Scientist: Which surface does the binder cover on this CZB domain-containing protein from Campylobacter hyointestinalis?

Colleague: A mostly helical, largely hydrophobic face with scattered polar and charged side chains. The structures and outcomes are all computed predictions, untested by experiment.

Scientist: The target sequence is MIATDIFVSLAKLDHVIFKIIGYGHVLTKDYESMGDHLSCRLGKWYAGAGKEAFGTTPQYSKLIEPHKHVHESINKAIELSKNHSSNDKVLEQFNKAEEESSKLFNIFNEMVEAKTCSMG

The starting three-helix minibinder is QSLERVRRAVRNMGRFEGFWRRLREILRRLARDDDEEEVRRAGVAVYAEFRKSEDAKESQRVTDSVFQ

Predicted starting complex, target first:
């Protein structure tokens, strides 16, 4: 129980840091891709410890798409910036990343709530 | 990694969300065609402040350790 909510909070924290670094890439003109959702810390957790801990829950399968979309949107923002697209289009991709990040965080909240209810 | 280190790292969430909001506003200013050189310089400074933060460095070390 305690480990679940704290672990989820750390995953959220790592995701916020990921977004900050994405902005950093655009602002400093460092156009290196940030990688896909499978190669990051959360992706490795998902395939390993996360599957062991949550693999039978409805929330586990729901994590994939928003997590993938966050990475895709930020990497697209970097690519657009590299190709001298308008700042408007770059901002659109970061806005999409935030929308998908909100979905991801809501699913994490559901995972914590489900754990709490299952103890009740 | 101890739960205490993780809890300390997580307590910085609000501070890191602050960096995220500041950088988002910088990009909004760039999209509005504000003075791009001055606005970008301000954004680079915000990002540099994040990069120098010992709390940010510690949070990344903790997440590296826990997620392995």
């Amino acid at each position: 129980m305690i480990a679940t909510d704290i672990f989820v909070s750390l995953a959220k924290l790592d995701h916020v840091i990921f977004k900050i670094i994405g902005y950093g890439h655009v602002l400093t003109k460092d156009y290196e891709s940030m990688g896909d959702h499978l190669s990051c810390r959360l992706g490795k957790w998902y395939a390993g410890a996360g599957k062991e801990a949550f693999g039978t829950t409805p929330q586990y399968s729901k994590l994939i798409e928003p997590h993938k979309h966050v990475h895709e949107s930020i990497n697209k923002a970097i690519e657009l910036s590299k190709n001298h697209s308008s700042n408007d289009k770059v901002l659109e991709q970061f806005n999409k990343a935030e929308e998908e990040s909100s979905k991801l965080f809501n699913i994490f909240n559901e995972m914590v709530e489900a754990k709490t209810c299952s103890m009740g | 990694q101890s739960l205490e280190r993780v809890r300390r790292a997580v307590r910085n969430m609000g501070r890191f969300e602050g960096f995220w909001r500041r950088l988002r506003e910088i990009l909004r200013r760039l999209a509005r065609d504000d003075d791009e050189e001055e606005v970008r310089r301000a954004g680079v400074a915000v990002y540099a402040e994040f990069r120098k933060s010992e709390d940010a460095k510690e949070s990344q070390r903790v997440t590296d350790s826990v997620f392995q």

What happens with F16L, R40E and Q60E together?

Colleague: Predicted binding is reduced. Binder Leu16 keeps phenylalanine's contacts with target Leu13 and Ile17, but Glu40 loses arginine's hydrogen bonds to the backbone of target Val26 and Leu27, and Glu60 only grazes target Ile17. No mutation can be blamed individually.

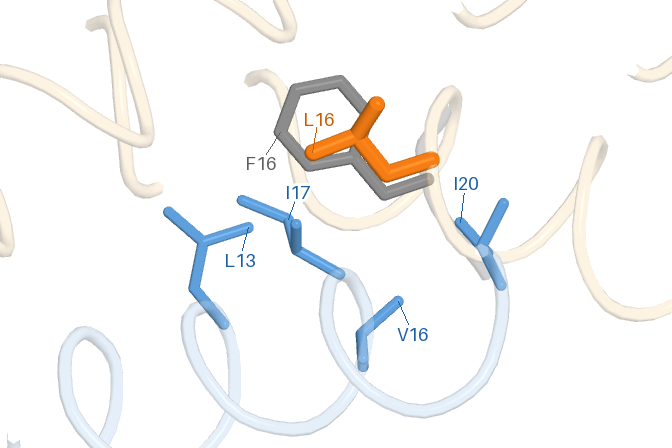
F16L near target Leu13, Val16, Ile17 and Ile20, with the old side chain gray, the new orange and the target blue. These views use one predicted model apiece and draw its polar contacts as dashes; a bond that most other predictions lack is treated as absent in the text.

Scientist: And M13R, in helix 1?

Colleague: Predicted affinity is much lower. Methionine lies against target Lys12, Leu13 and Val16. Arginine loses Val16, and other binder residues lose target Leu10 and Leu27, suggesting a poorer fit overall.

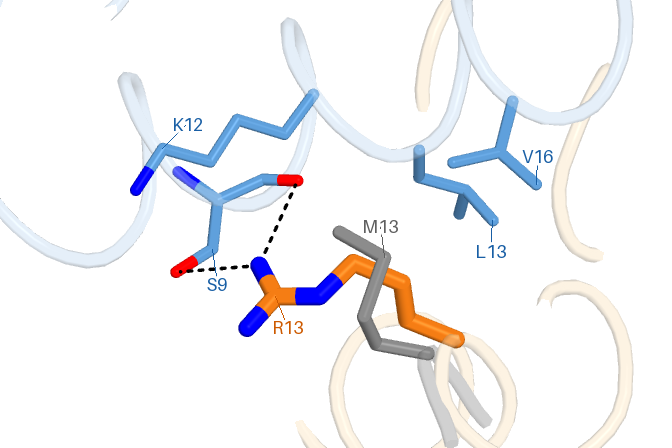
M13R with target Ser9, Lys12, Leu13 and Val16.

Scientist: What about L23K, further along that helix?

Colleague: It is predicted to be strongly deleterious, and the binder cannot be placed reliably. Leucine rests against target Ile20 and Tyr23, where burying a charge is probably costly.

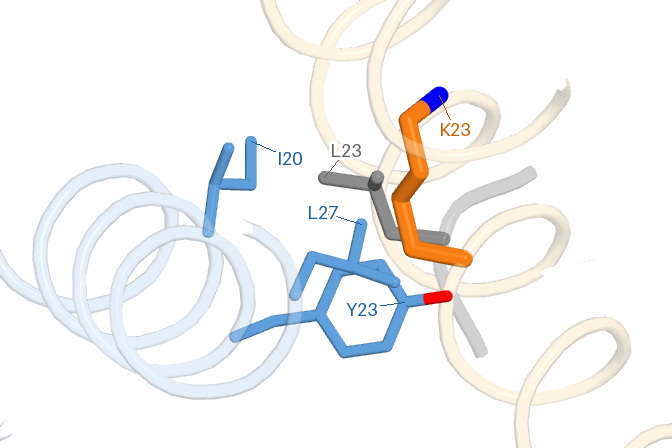
L23K with target Ile20, Tyr23 and Leu27.

Scientist: How does A9K fare, also in helix 1?

Colleague: It is predicted to weaken binding sharply. Both side chains merely brush target Leu13, so local contacts don't explain it, though contacts with target Leu10, Ile17 and Ile20 disappear elsewhere.

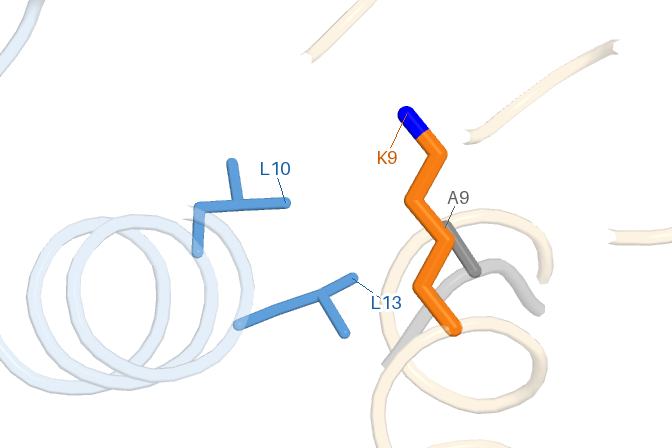
A9K beside target Leu10 and Leu13.

Scientist: Suppose helix 1 takes M13R, W20M and R24D together?

Colleague: Predicted binding is improved, making this candidate the running best. Binder Arg13 now reaches target Val16, despite sitting near the positive Lys12. Met20 keeps tryptophan's contacts with target Lys19, Ile20 and Tyr23, but not Glu98. Asp24 hydrogen-bonds to target Tyr23, while binder Arg28 takes over from Arg24 in bonding to target Asn95. Credit can't be divided, but the effect of M13R seems to depend on its neighbors.

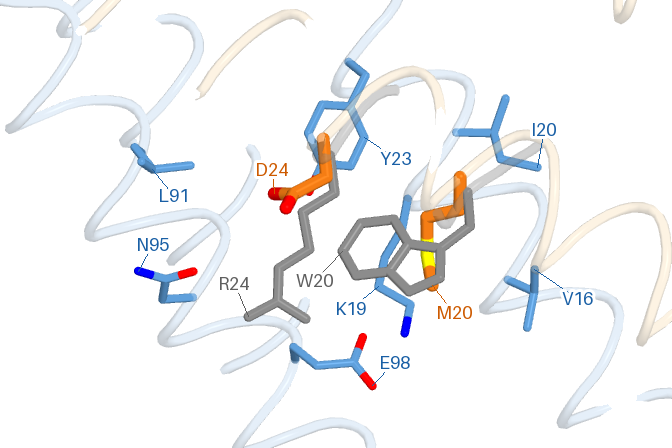
W20M and R24D with target Lys19, Ile20, Tyr23, Asn95 and Glu98.

Scientist: From there, what does L3M do near the binder's N-terminus?

Colleague: It is predicted to be neutral. Either side chain only skims target Ile6, so this edge probably contributes little.

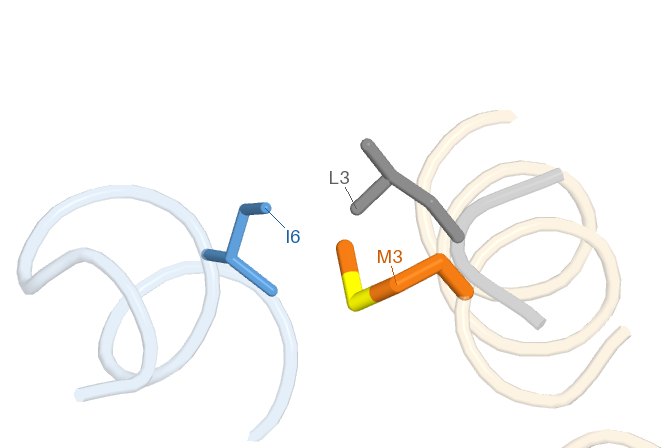
L3M beside target Ile6.

Scientist: And R28L, late in helix 1?

Colleague: Predicted binding is greatly reduced, with no trustworthy placement of the binder. Arginine lies along target Leu91 and hydrogen-bonds to Asn95, a bond that leucine's side chain cannot make.

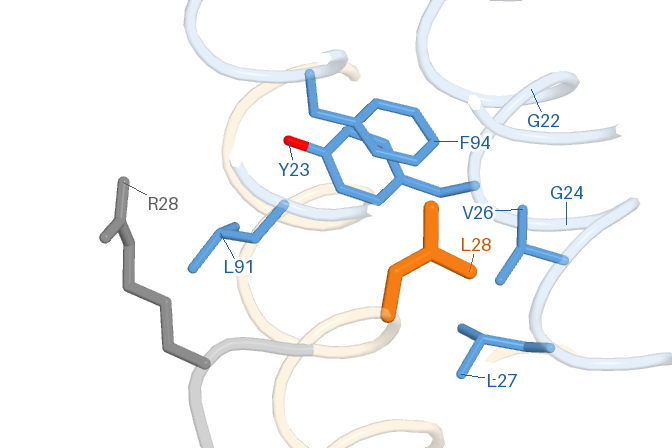
R28L laid onto the earlier design's pose, near target Tyr23, Leu27, Leu91 and Phe94.

Scientist: What about F50L, in helix 2?

Colleague: It is predicted to diminish binding severely, again leaving the pose uncertain. Phenylalanine covers target Ile17 and Ile20. Leucine is also hydrophobic, but may be too small to fill that space.

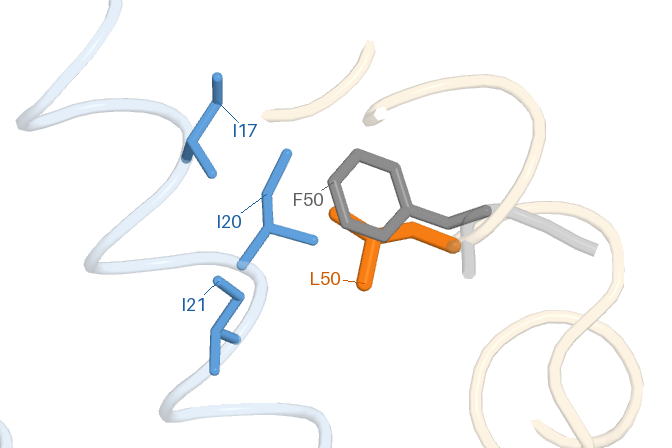
F50L with target Ile17, Ile20 and Ile21.

Scientist: How does L23W compare with the running best?

Colleague: Predicted affinity is far lower. Tryptophan keeps target Ile20 and Tyr23 and adds Leu27, but binder Arg13 loses target Val16 and binder Tyr47 loses target Ile21. Taken with L23K, this suggests the site needs a nonpolar side chain of moderate size.

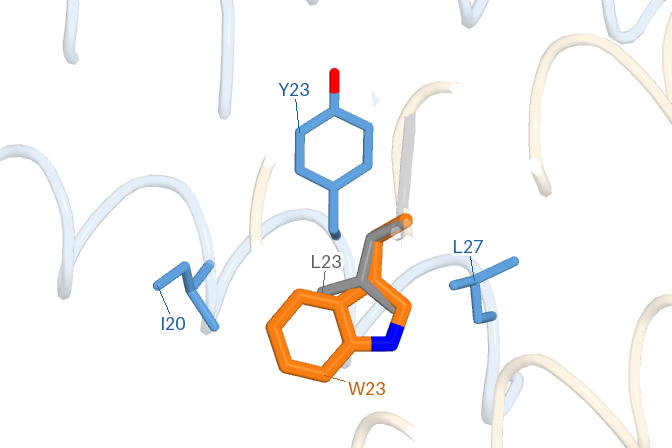
L23W with target Ile20, Tyr23 and Leu27.

Scientist: And V10I, in helix 1?

Colleague: Predicted binding is essentially unchanged. Valine touches target Ser9 and Leu10, while isoleucine keeps only Ser9. The extra carbon brings no evident benefit.

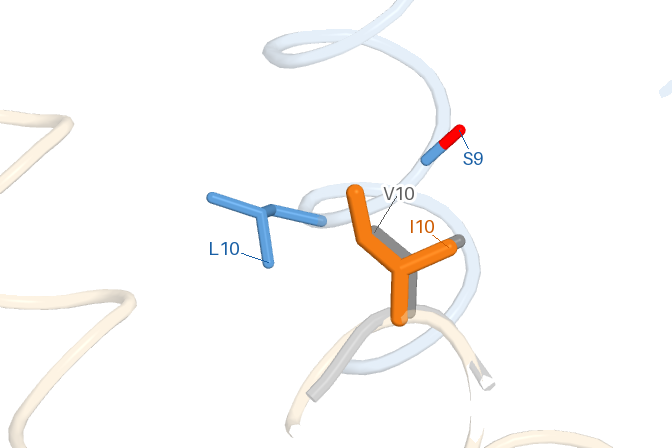
V10I with target Ser9 and Leu10.

Scientist: What does R28D do?

Colleague: It is predicted to be highly deleterious. The short aspartate hardly reaches target Leu91 and loses the bond to Asn95. Both replacements here suggest that arginine's reach and hydrogen bonding matter.

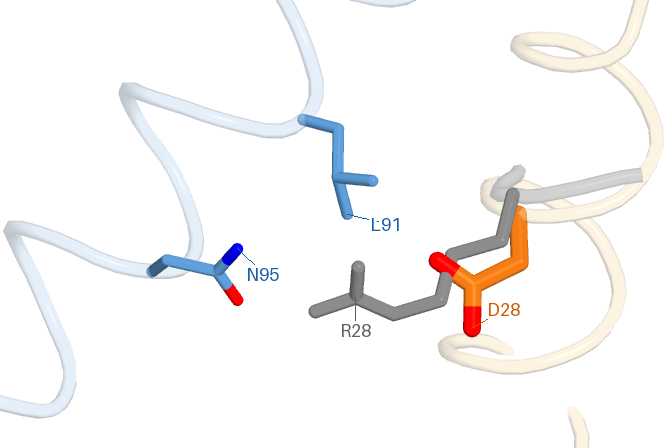
R28D with target Leu91 and Asn95.

Scientist: And R13V?

Colleague: It is predicted to be neutral. Valine keeps target Leu13 but loses Lys12 and Val16. Relief of the repulsion from Lys12, which now forms a salt bridge with binder Glu17, may compensate. The running best keeps Arg13.

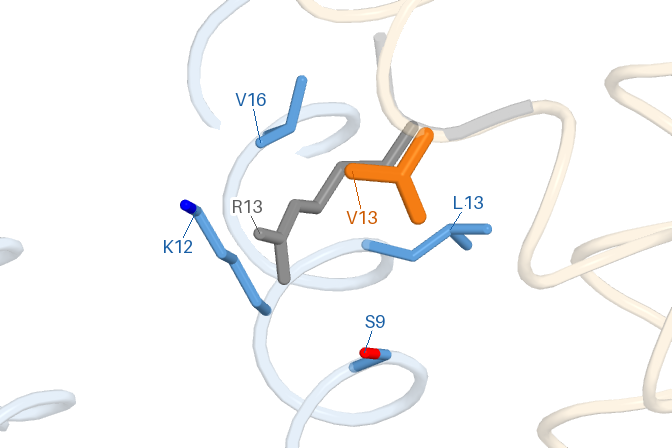
R13V with target Ser9, Lys12, Leu13 and Val16.

Scientist: What happens with T63L, in helix 3?

Colleague: It is predicted to strengthen binding, and this candidate becomes the running best. Threonine touches target Asp14 and Arg41. Leucine keeps both and extends to Leu10 and Leu13, plausibly burying more hydrophobic surface. Binder Arg13 also trades target Val16 for hydrogen bonds to Ser9.

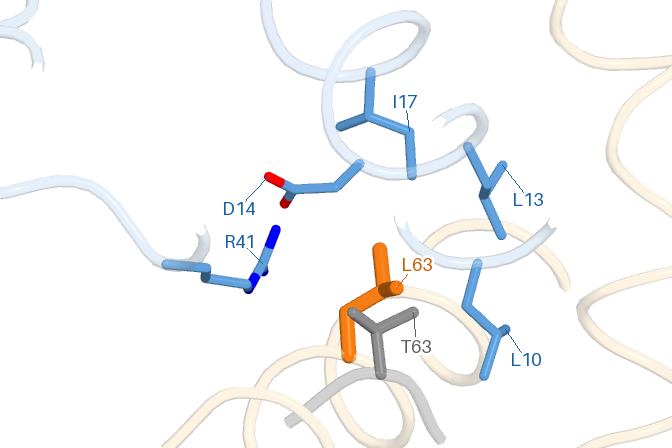
T63L with target Leu10, Leu13, Asp14 and Arg41.

Scientist: How does V10I fare with Leu63 in place?

Colleague: Predicted affinity is about the same. Isoleucine adds target Ile6 to valine's Ser9 and Leu10, while binder Arg13 loses its bonds to Ser9 and regains target Val16. These shifts may cancel.

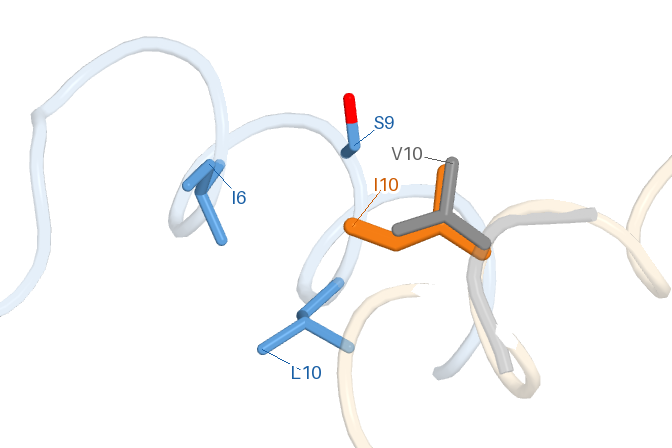
V10I with target Ile6, Ser9 and Leu10.

Scientist: And R5A, V10I and F16L together, all in helix 1?

Colleague: Predicted binding is unchanged, so none is kept. Binder position 5 has no lasting target contact either way, and Ile10 again reaches target Ile6. Leu16 adds target Ile17 to phenylalanine's Leu13 contact, but binder Phe50 loses Ile17, perhaps making it an even exchange.

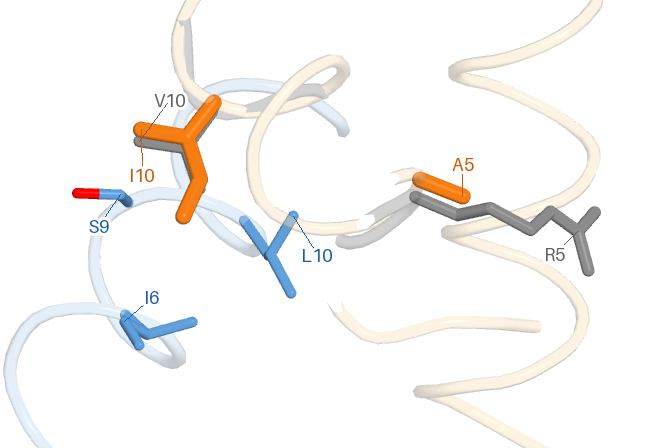
V10I and R5A, with target Ile6, Ser9 and Leu10.

Scientist: What about G43Q and Y47H in helix 2, with F67Y in helix 3?

Colleague: The combination is predicted to weaken binding greatly. Binder Gln43 meets target Leu27 more fully than glycine does. However, His47 loses tyrosine's contacts with target Ile20, Ile21 and Gly24, and scarcely reaches Thr28. Tyr67 keeps target Phe7 and Trp45 and hydrogen-bonds to the Ala11 backbone, but loses Leu10 and Arg41. Lost hydrophobic packing is a likely cause, though no mutation is isolated.

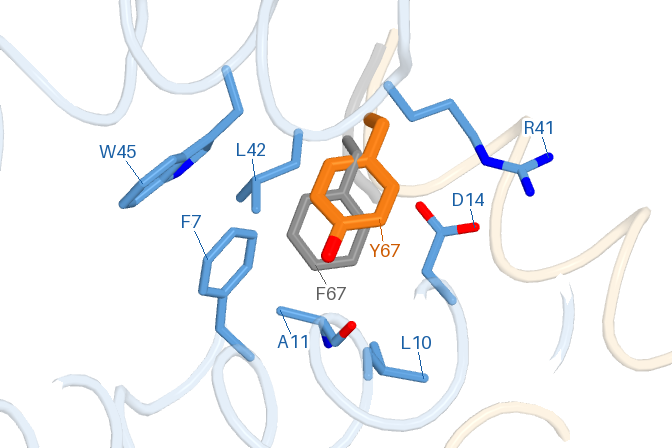
F67Y with target Phe7, Leu10, Ala11, Arg41 and Trp45.

Scientist: And D64Q, in helix 3?

Colleague: It is predicted to be neutral. Aspartate forms a salt bridge with target Arg41, which glutamine only brushes. The bridge seems dispensable, perhaps because water competes for both charges.

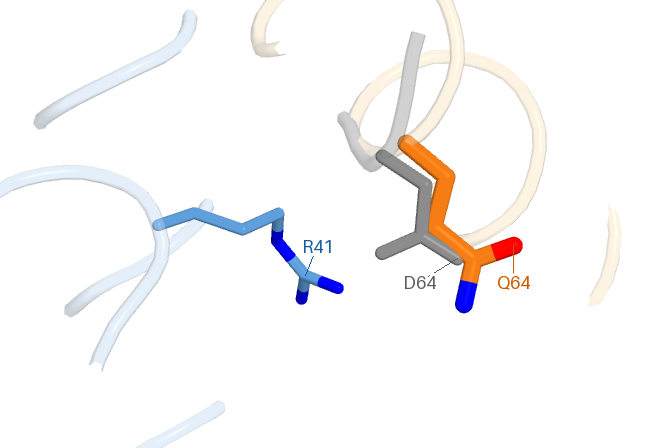
D64Q beside target Arg41.

Scientist: Which design comes out best overall?

Colleague: The one carrying M13R, W20M, R24D and T63L. Its predicted binding is much improved over the start, and its interface is modelled with confidence.

Its sequence is QSLERVRRAVRNRGRFEGFMRRLDEILRRLARDDDEEEVRRAGVAVYAEFRKSEDAKESQRVLDSVFQ

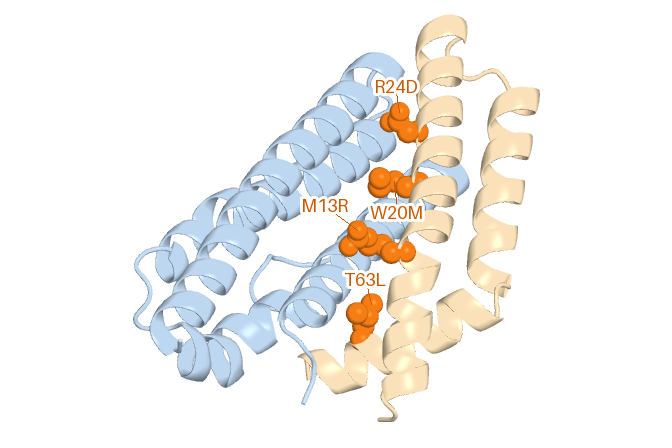
The final complex, with the target pale blue, the binder pale orange and the side chains that differ from the start as orange spheres.

Scientist: So what does this target want from a binder?

Colleague: The predictions favor well-fitted hydrophobic side chains: binder Leu23 against target Ile20 and Tyr23, Phe50 over target Ile17 and Ile20, and Leu63 reaching target Leu10 and Leu13. Binder Tyr47 and Phe67 look worth keeping, though they change only as part of a group, and Leu27, never varied, covers target Tyr23, Val90, Leu91 and Phe94.

Among polar contacts, they favor binder Arg28 reaching target Asn95, in a design that also has Met20 and Asp24 against target Tyr23. Binder Arg40's bonds to the target backbone may help too. Binder positions 3, 10 and 64 tolerate modest changes, while position 13 depends on context. The predictions argue against lysine at binder position 9, charge or extra bulk at 23, and shorter side chains at 28 or 50.